# Side-chain replacements in a minibinder against a ferredoxin family protein

The target was a ferredoxin family protein.

Target sequence: MSEKQFDEWFGVPRKEIPWYPKIDPATCIGCGLCTVVCGRGVYSYDLVDKKPVVVKPYNCLVGCQTCANLCPVGAIEFPDPQMVRDEARKHKIFTKVKKLLNEKFAHQLIETAKSYSEEISSQEKKMKEMDNKNE

Starting binder: GEELLERIYDRFIDRPPDERDEVLPEAADEVVREGRREGAIAEALADFLAAILAGADDPDSPEAERLLRRAMAYLARQYPREMRAFVRFLSQ

This is the structural model for those sequences.
């Protein structure tokens, strides 16, 4: 995978968002599943201590909990997801995303919706024509 | 409004990214119910799609695009009249 920078979250410096995993070393069994499932390089595996280590906490995708949900012993914790909602409100992420939707994605959404809408309208027209024949 | 968007967003961020597809039908159904109740279908659908994008770290990611496509497909099949209203909204 290329060296993609994970420095921002919708234009907000990523380091301002304290969302990342914390491993309880007493619970962890060292299986390494979290290092495998995380595609963002958050973890490295320490071969001496035979345990995963959080080496790049800010590479973690804001809101992601996949590693914790898959941990067989429940050794990984995240903050309350409410924090992500609070940060989204603070930084007006929803306003930014609505603008992005209208400016960048609207053309693609319109073409997709028209394609489905035309297929459905054709089906409705055919059914209406059948009903009129039965009268 | 922002309250509907925030509720839908919560559903997505409470799930691992690879499980968010499973949220789409329930979230879409709620959005349509709310839009019908408030007389604001097109705005509600815009909020739904915005919530999907807000749950993605990168709105240009393949994951965000896939979720948007699946959401649009579900809406088109289950709520064709509402989808036509949305198309008019986007076209203005």

All structures were modelled, and every effect on binding is a prediction drawn from them, not a measurement.

## The binder's second and third helices and the following loop

Round 1 combined P17Y, D18H and R20G. Binder Pro17 had rested on target Cys64, while Asp18 and Arg20 grazed the target's Thr66 and Gly63. The variant was predicted to be a worse binder than the reference (the best design so far, here the starting one). It could not be placed reliably on the target, leaving the cause open.

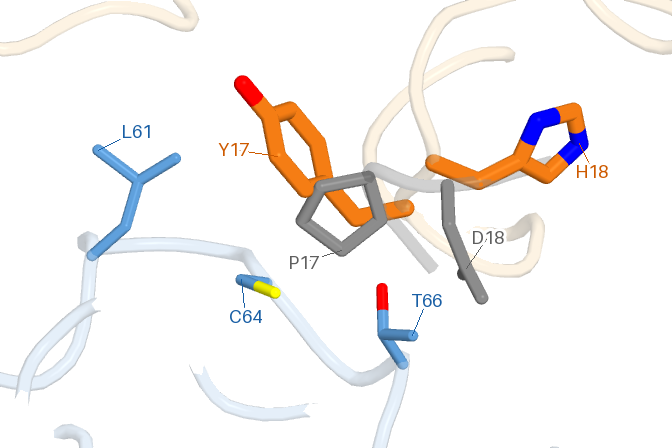
P17Y and D18H near target Leu61, Cys64 and Thr66, with old side chains gray, new ones orange and target residues blue. Throughout, dashed lines are the polar contacts of just the one model drawn; the text goes by what most predictions agree on, which may be fewer bonds.

In round 2, L49A shortened a helix 3 leucine that lay against target Leu101 and Leu109. The computed affinity roughly equalled that of the reference, which was retained. Alanine still reached Leu101, and binder Leu68 met target Leu109, perhaps compensating.

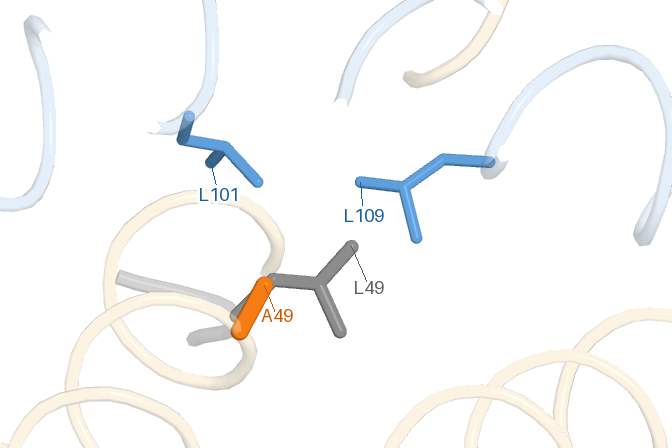
L49A beside target Leu101 and Leu109.

Round 3 introduced E43M, D57N, Q78R and S91F. The binder's loop residue Asp57 had paired with target Arg40 and touched Leu61; its Ser91 grazed target Ile110, and the other two lacked steady contacts. Modelled association was strongly disfavored relative to the reference. No dependable pose emerged, and no single replacement could be blamed.

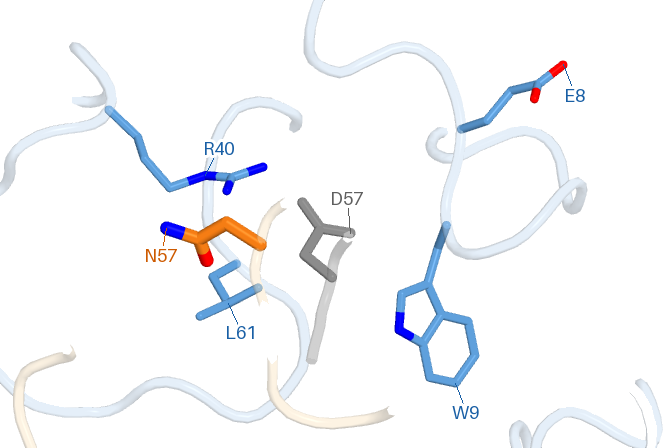
D57N near target Arg40 and Leu61.

Round 4 changed the same aspartate alone, as D57S. In silico, this raised affinity, and the variant became the reference. Serine gave up the salt bridge to target Arg40 but contacted Leu61 and Val62 and hydrogen-bonded to the Val62 backbone, which plausibly repaid the loss in this setting.

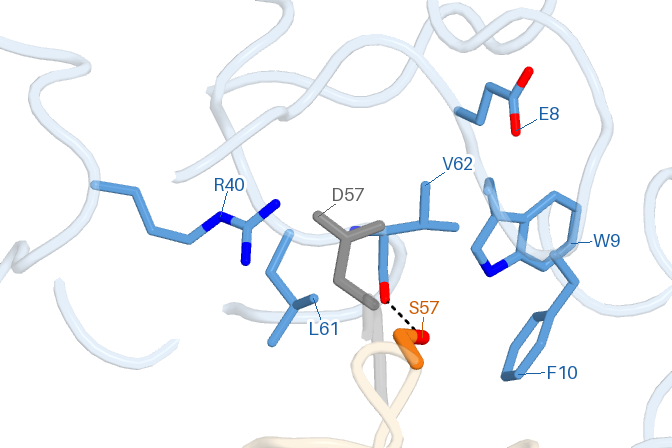
D57S with target Arg40, Leu61 and Val62.

## The first helix and the loop at position 57

Round 5 brought together E6F, A51G and V87R. Binder Glu6 had paired with target Arg89 and touched Phe94, binder Val87 lay on target Ala113, and Ala51 had no steady partner. The set was predicted to reduce affinity and was dropped. Phe6 met target Arg85, Ala88 and Phe94, and Arg87 met target Ile110. However, the binder shifted, losing its bond to target Val62 and salt bridges to Arg40 and Arg85, possibly outweighing the new packing.

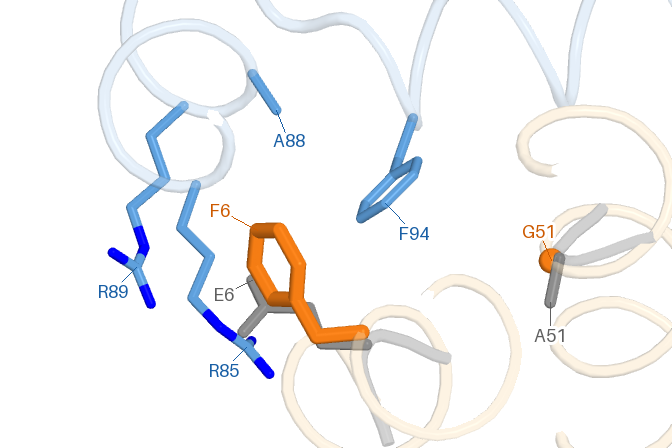
E6F and A51G near target Arg85, Ala88, Arg89 and Phe94, with the old binder laid onto the new pose.

In round 6, L5A trimmed a helix 1 leucine spanning target Phe94 and Lys98. The model suggested lower affinity than before, so leucine stayed. Alanine reached only Phe94, and the lost packing against Lys98 may explain the cost.

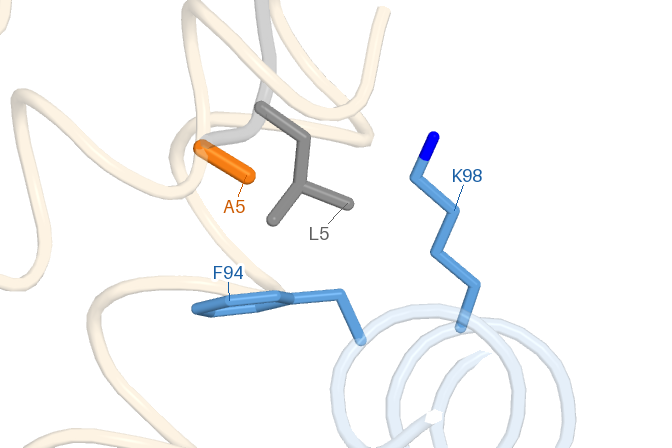
L5A beside target Phe94 and Lys98.

Round 7 comprised A56V, S57D, A73S and V87R. The old residues had, respectively, grazed target Leu61, bonded to Val62, and rested on Tyr116 and Ala113. The variant was predicted to be a far worse binder than the reference. Asp57 regained target Arg40 at the expense of Val62, Val56 grazed target Phe10, and Arg87 lay along target Ile110, Ala113 and Lys114. The more polar Ser73 lost target Tyr116, one of several possible causes.

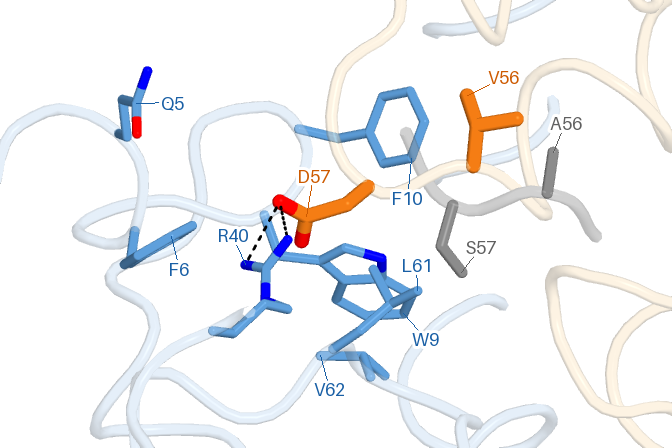
S57D and A56V near target Phe10, Arg40, Leu61 and Val62.

Round 8 combined E6F, P25R, S57D and R69I. Glu6 had engaged target Arg89 and Phe94, and Ser57 target Leu61 and Val62; binder Pro25 and Arg69 lacked steady partners. The predicted affinity exceeded that of the reference, and all four were carried forward, restoring Asp57 and its salt bridge to target Arg40. Phe6 covered target Arg85, Ala88 and Phe94, Ile69 reached target Gln108 and Thr112, and binder Glu2 and Glu3 paired with target Arg89 and Arg85. Added nonpolar packing with charge pairing preserved may have helped, though no replacement was isolated.

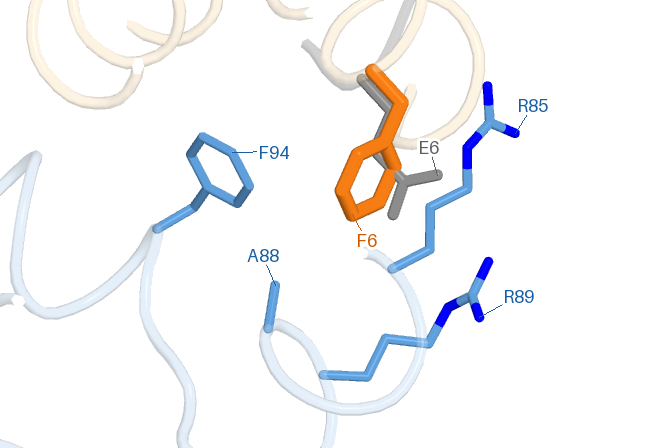
E6F among target Arg85, Ala88, Arg89 and Phe94, with the old binder laid onto the new pose.

## Position 90 and the third helix

Round 9 introduced L5A, A51G and L90F. Leu5 by now touched only target Phe94, which Ala51 grazed, and Leu90 in helix 5 touched target Ile110. Modelled association was favored over the reference, which this variant replaced. Ala5 and Gly51 kept those contacts, while Phe90 spread across target Leu101, Asn102, Ala106 and Ile110. The ring plausibly filled this largely nonpolar surface better, and L5A may have cost little with its contact to target Lys98 already gone.

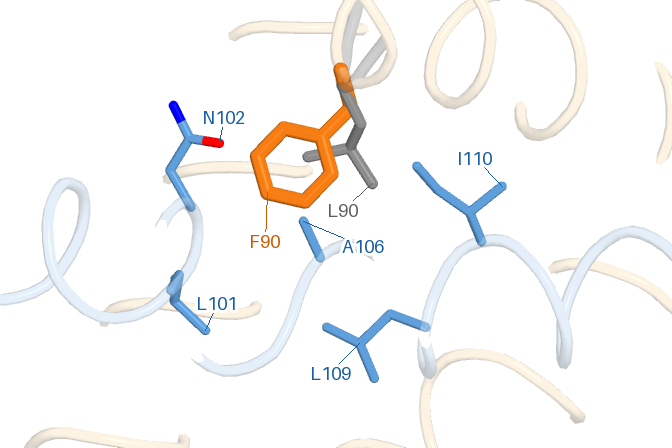
L90F among target Leu101, Asn102, Ala106 and Ile110.

In round 10, F90V exchanged that broadly packed ring for a small branched side chain. In silico, affinity fell, and Phe90 was retained. Valine reached only target Ile110, supporting the inference that this site rewards bulk and reach.

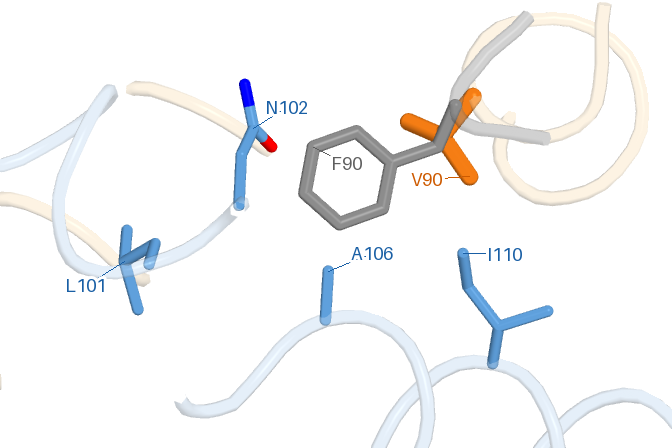
F90V among target Leu101, Asn102, Ala106 and Ile110.

Round 11 applied D47M to the helix 3 aspartate paired with target Lys98. Compared with the reference, it was predicted to reduce affinity sharply. Methionine still touched the lysine, but the salt bridge vanished, as did binder Ala50's contact there. Nonpolar packing apparently could not substitute for charge.

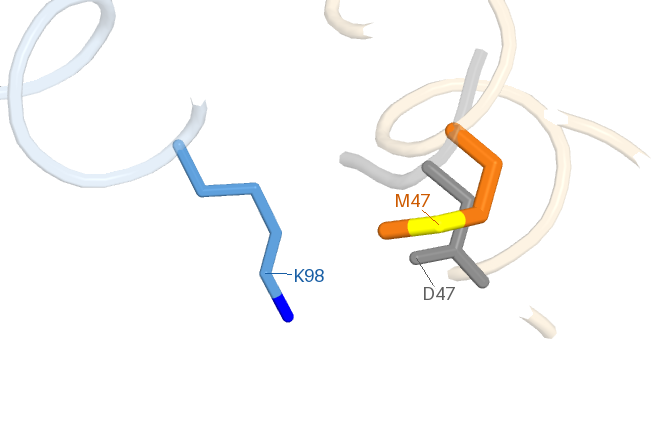
D47M beside target Lys98.

Round 12 combined L49V, L53I and D58W. Leu49 had touched target Leu101, Leu53 sat among target Val97, Leu100, Leu101 and Phe105, and Asp58 paired with target Lys4. The model left affinity far lower than before, and the set was discarded. Without a reliable pose, β-branching within the helix and the lost charge remained only candidate explanations.

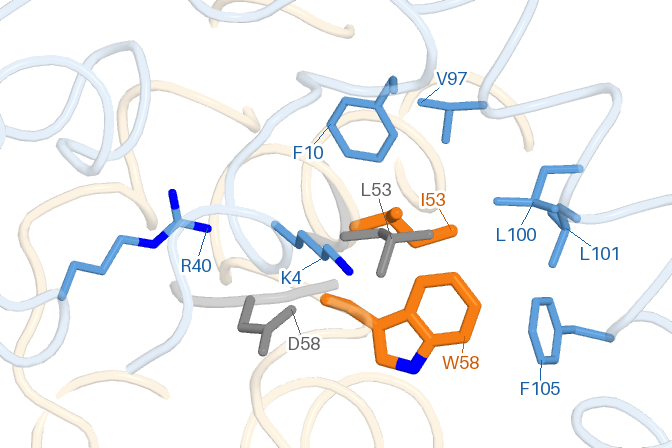
L53I and D58W near target Lys4, Val97, Leu100, Leu101 and Phe105.

## The helical face and its margins

In round 13, A73V enlarged a helix 4 alanine resting on target Tyr116. The variant was predicted to be about as good a binder as the reference and was not adopted. Valine kept the same partner, so its extra bulk seemingly added little.

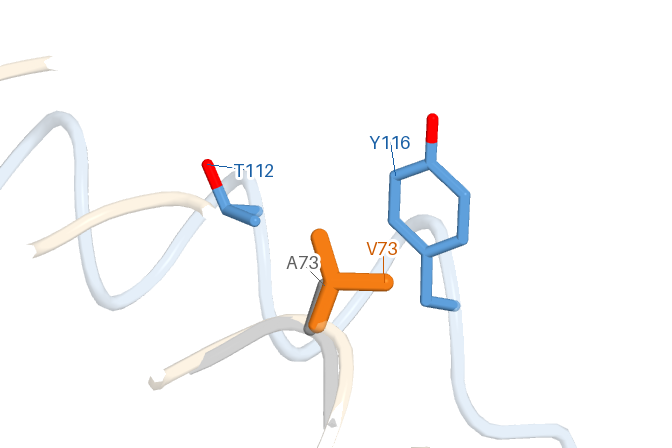
A73V beside target Thr112 and Tyr116.

Round 14 made the replacement D47Y at the salt bridge to target Lys98. The computed affinity trailed that of the reference by a wide margin. No trustworthy pose was found, but the result agreed with D47M in suggesting a need for negative charge.

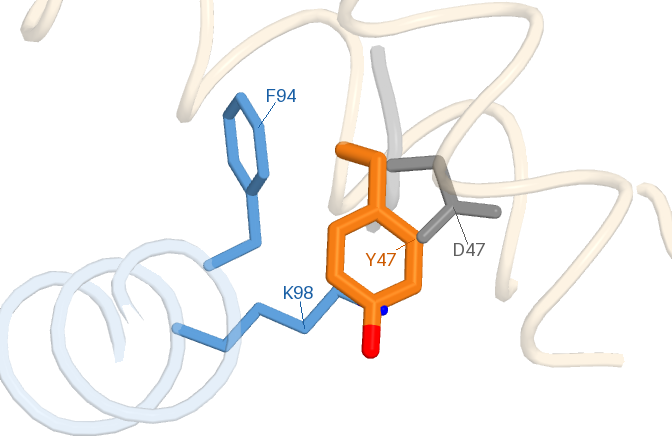
D47Y near target Phe94 and Lys98, with the variant laid onto the earlier design's pose.

Round 15 comprised F6E, L68F, V87R and F90L. Phe6 had covered target Arg85, Ala88, Arg89 and Phe94; Leu68 touched target Leu101 and Phe105; Val87 grazed target Ile110 and Ala113; and Phe90 filled the patch around target Ala106. Predicted association was strongly disfavored relative to the reference. The complex could not be modelled with confidence; removing both aromatic anchors may have contributed.

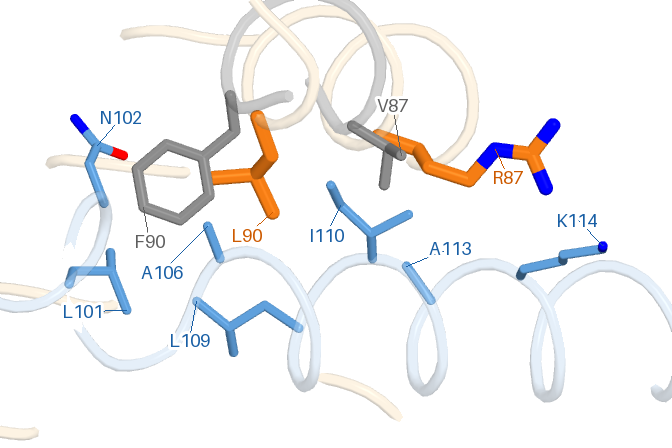
F90L and V87R near target Leu101, Ala106, Ile110 and Ala113.

In round 16, L53F enlarged the leucine nestled among target Val97, Leu100, Leu101 and Phe105. In silico, affinity dropped steeply, so leucine stayed. The ring kept those partners and added target Phe10, but binder Leu49 lost target Leu101 and binder Ile69 lost target Gln108. Its bulk may have pried the surrounding interface apart.

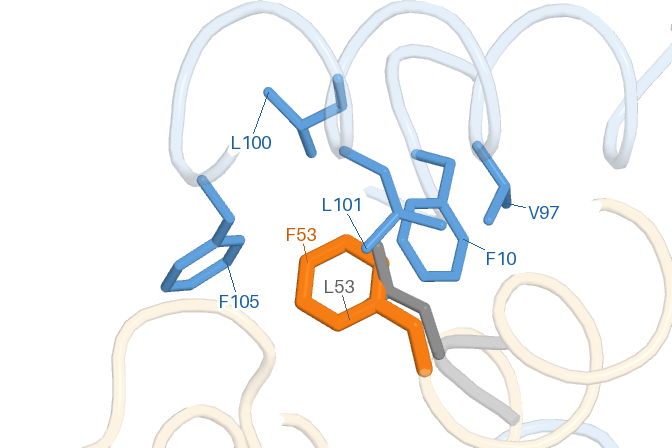
L53F among target Phe10, Val97, Leu100, Leu101 and Phe105.

Round 17 introduced E3S, A5S, G51R and E65Q. Glu3 had paired with target Arg89, Ala5 and, faintly, Gly51 touched target Phe94, and Glu65 lay on target Phe105. The set was predicted to reduce affinity greatly and was dropped. No reliable pose emerged, although lost charge pairing and added polarity beside Phe94 were plausible causes.

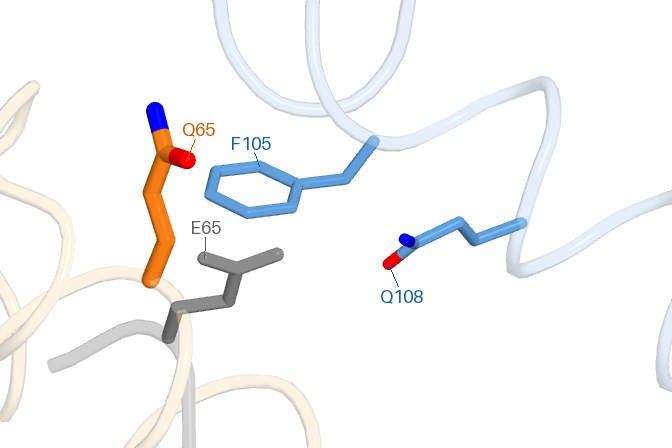
E65Q near target Phe105 and Gln108.

## The interface as a whole

The best design came from round 9. It differed from the start by L5A, E6F, P25R, A51G, R69I and L90F, and was predicted to bind far better, through a confidently modelled interface.

Final binder: GEELAFRIYDRFIDRPPDERDEVLREAADEVVREGRREGAIAEALADFLAGILAGADDPDSPEAERLLIRAMAYLARQYPREMRAFVRFFSQ

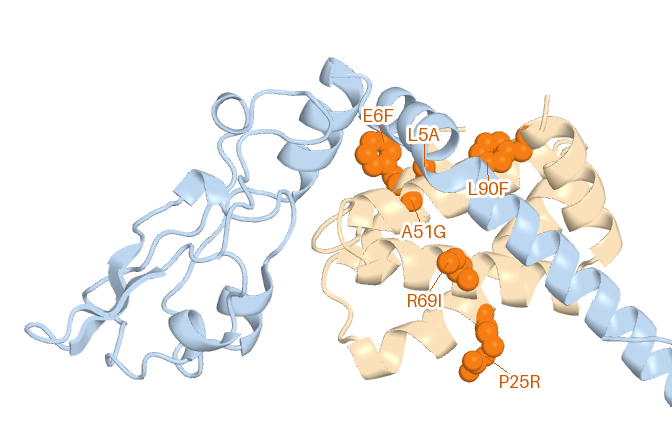
The final complex, with the target pale blue, the binder pale orange and side chains that differ from the start as orange spheres.

The predictions favored nonpolar side chains sized to their sites: a large ring at binder position 90, against target Leu101, Ala106 and Ile110, but leucine at 53, beside target Val97 and Phe105. They also strongly favored binder Asp47 opposite target Lys98. The binder's Phe6 and Ile69 extended the packing, and its Glu3, Asp10, Asp58 and Asp60 met basic target residues, although none was tested alone. Position 57 accommodated serine or aspartate depending on context, while 49 tolerated alanine and 73 valine.

The predictions argued against an uncharged residue at 47, an aromatic ring at 53, a small side chain at 90, and shortening binder Leu5 while it reached target Lys98. Arginine at 87 appeared only in poorer variants, but always alongside other replacements.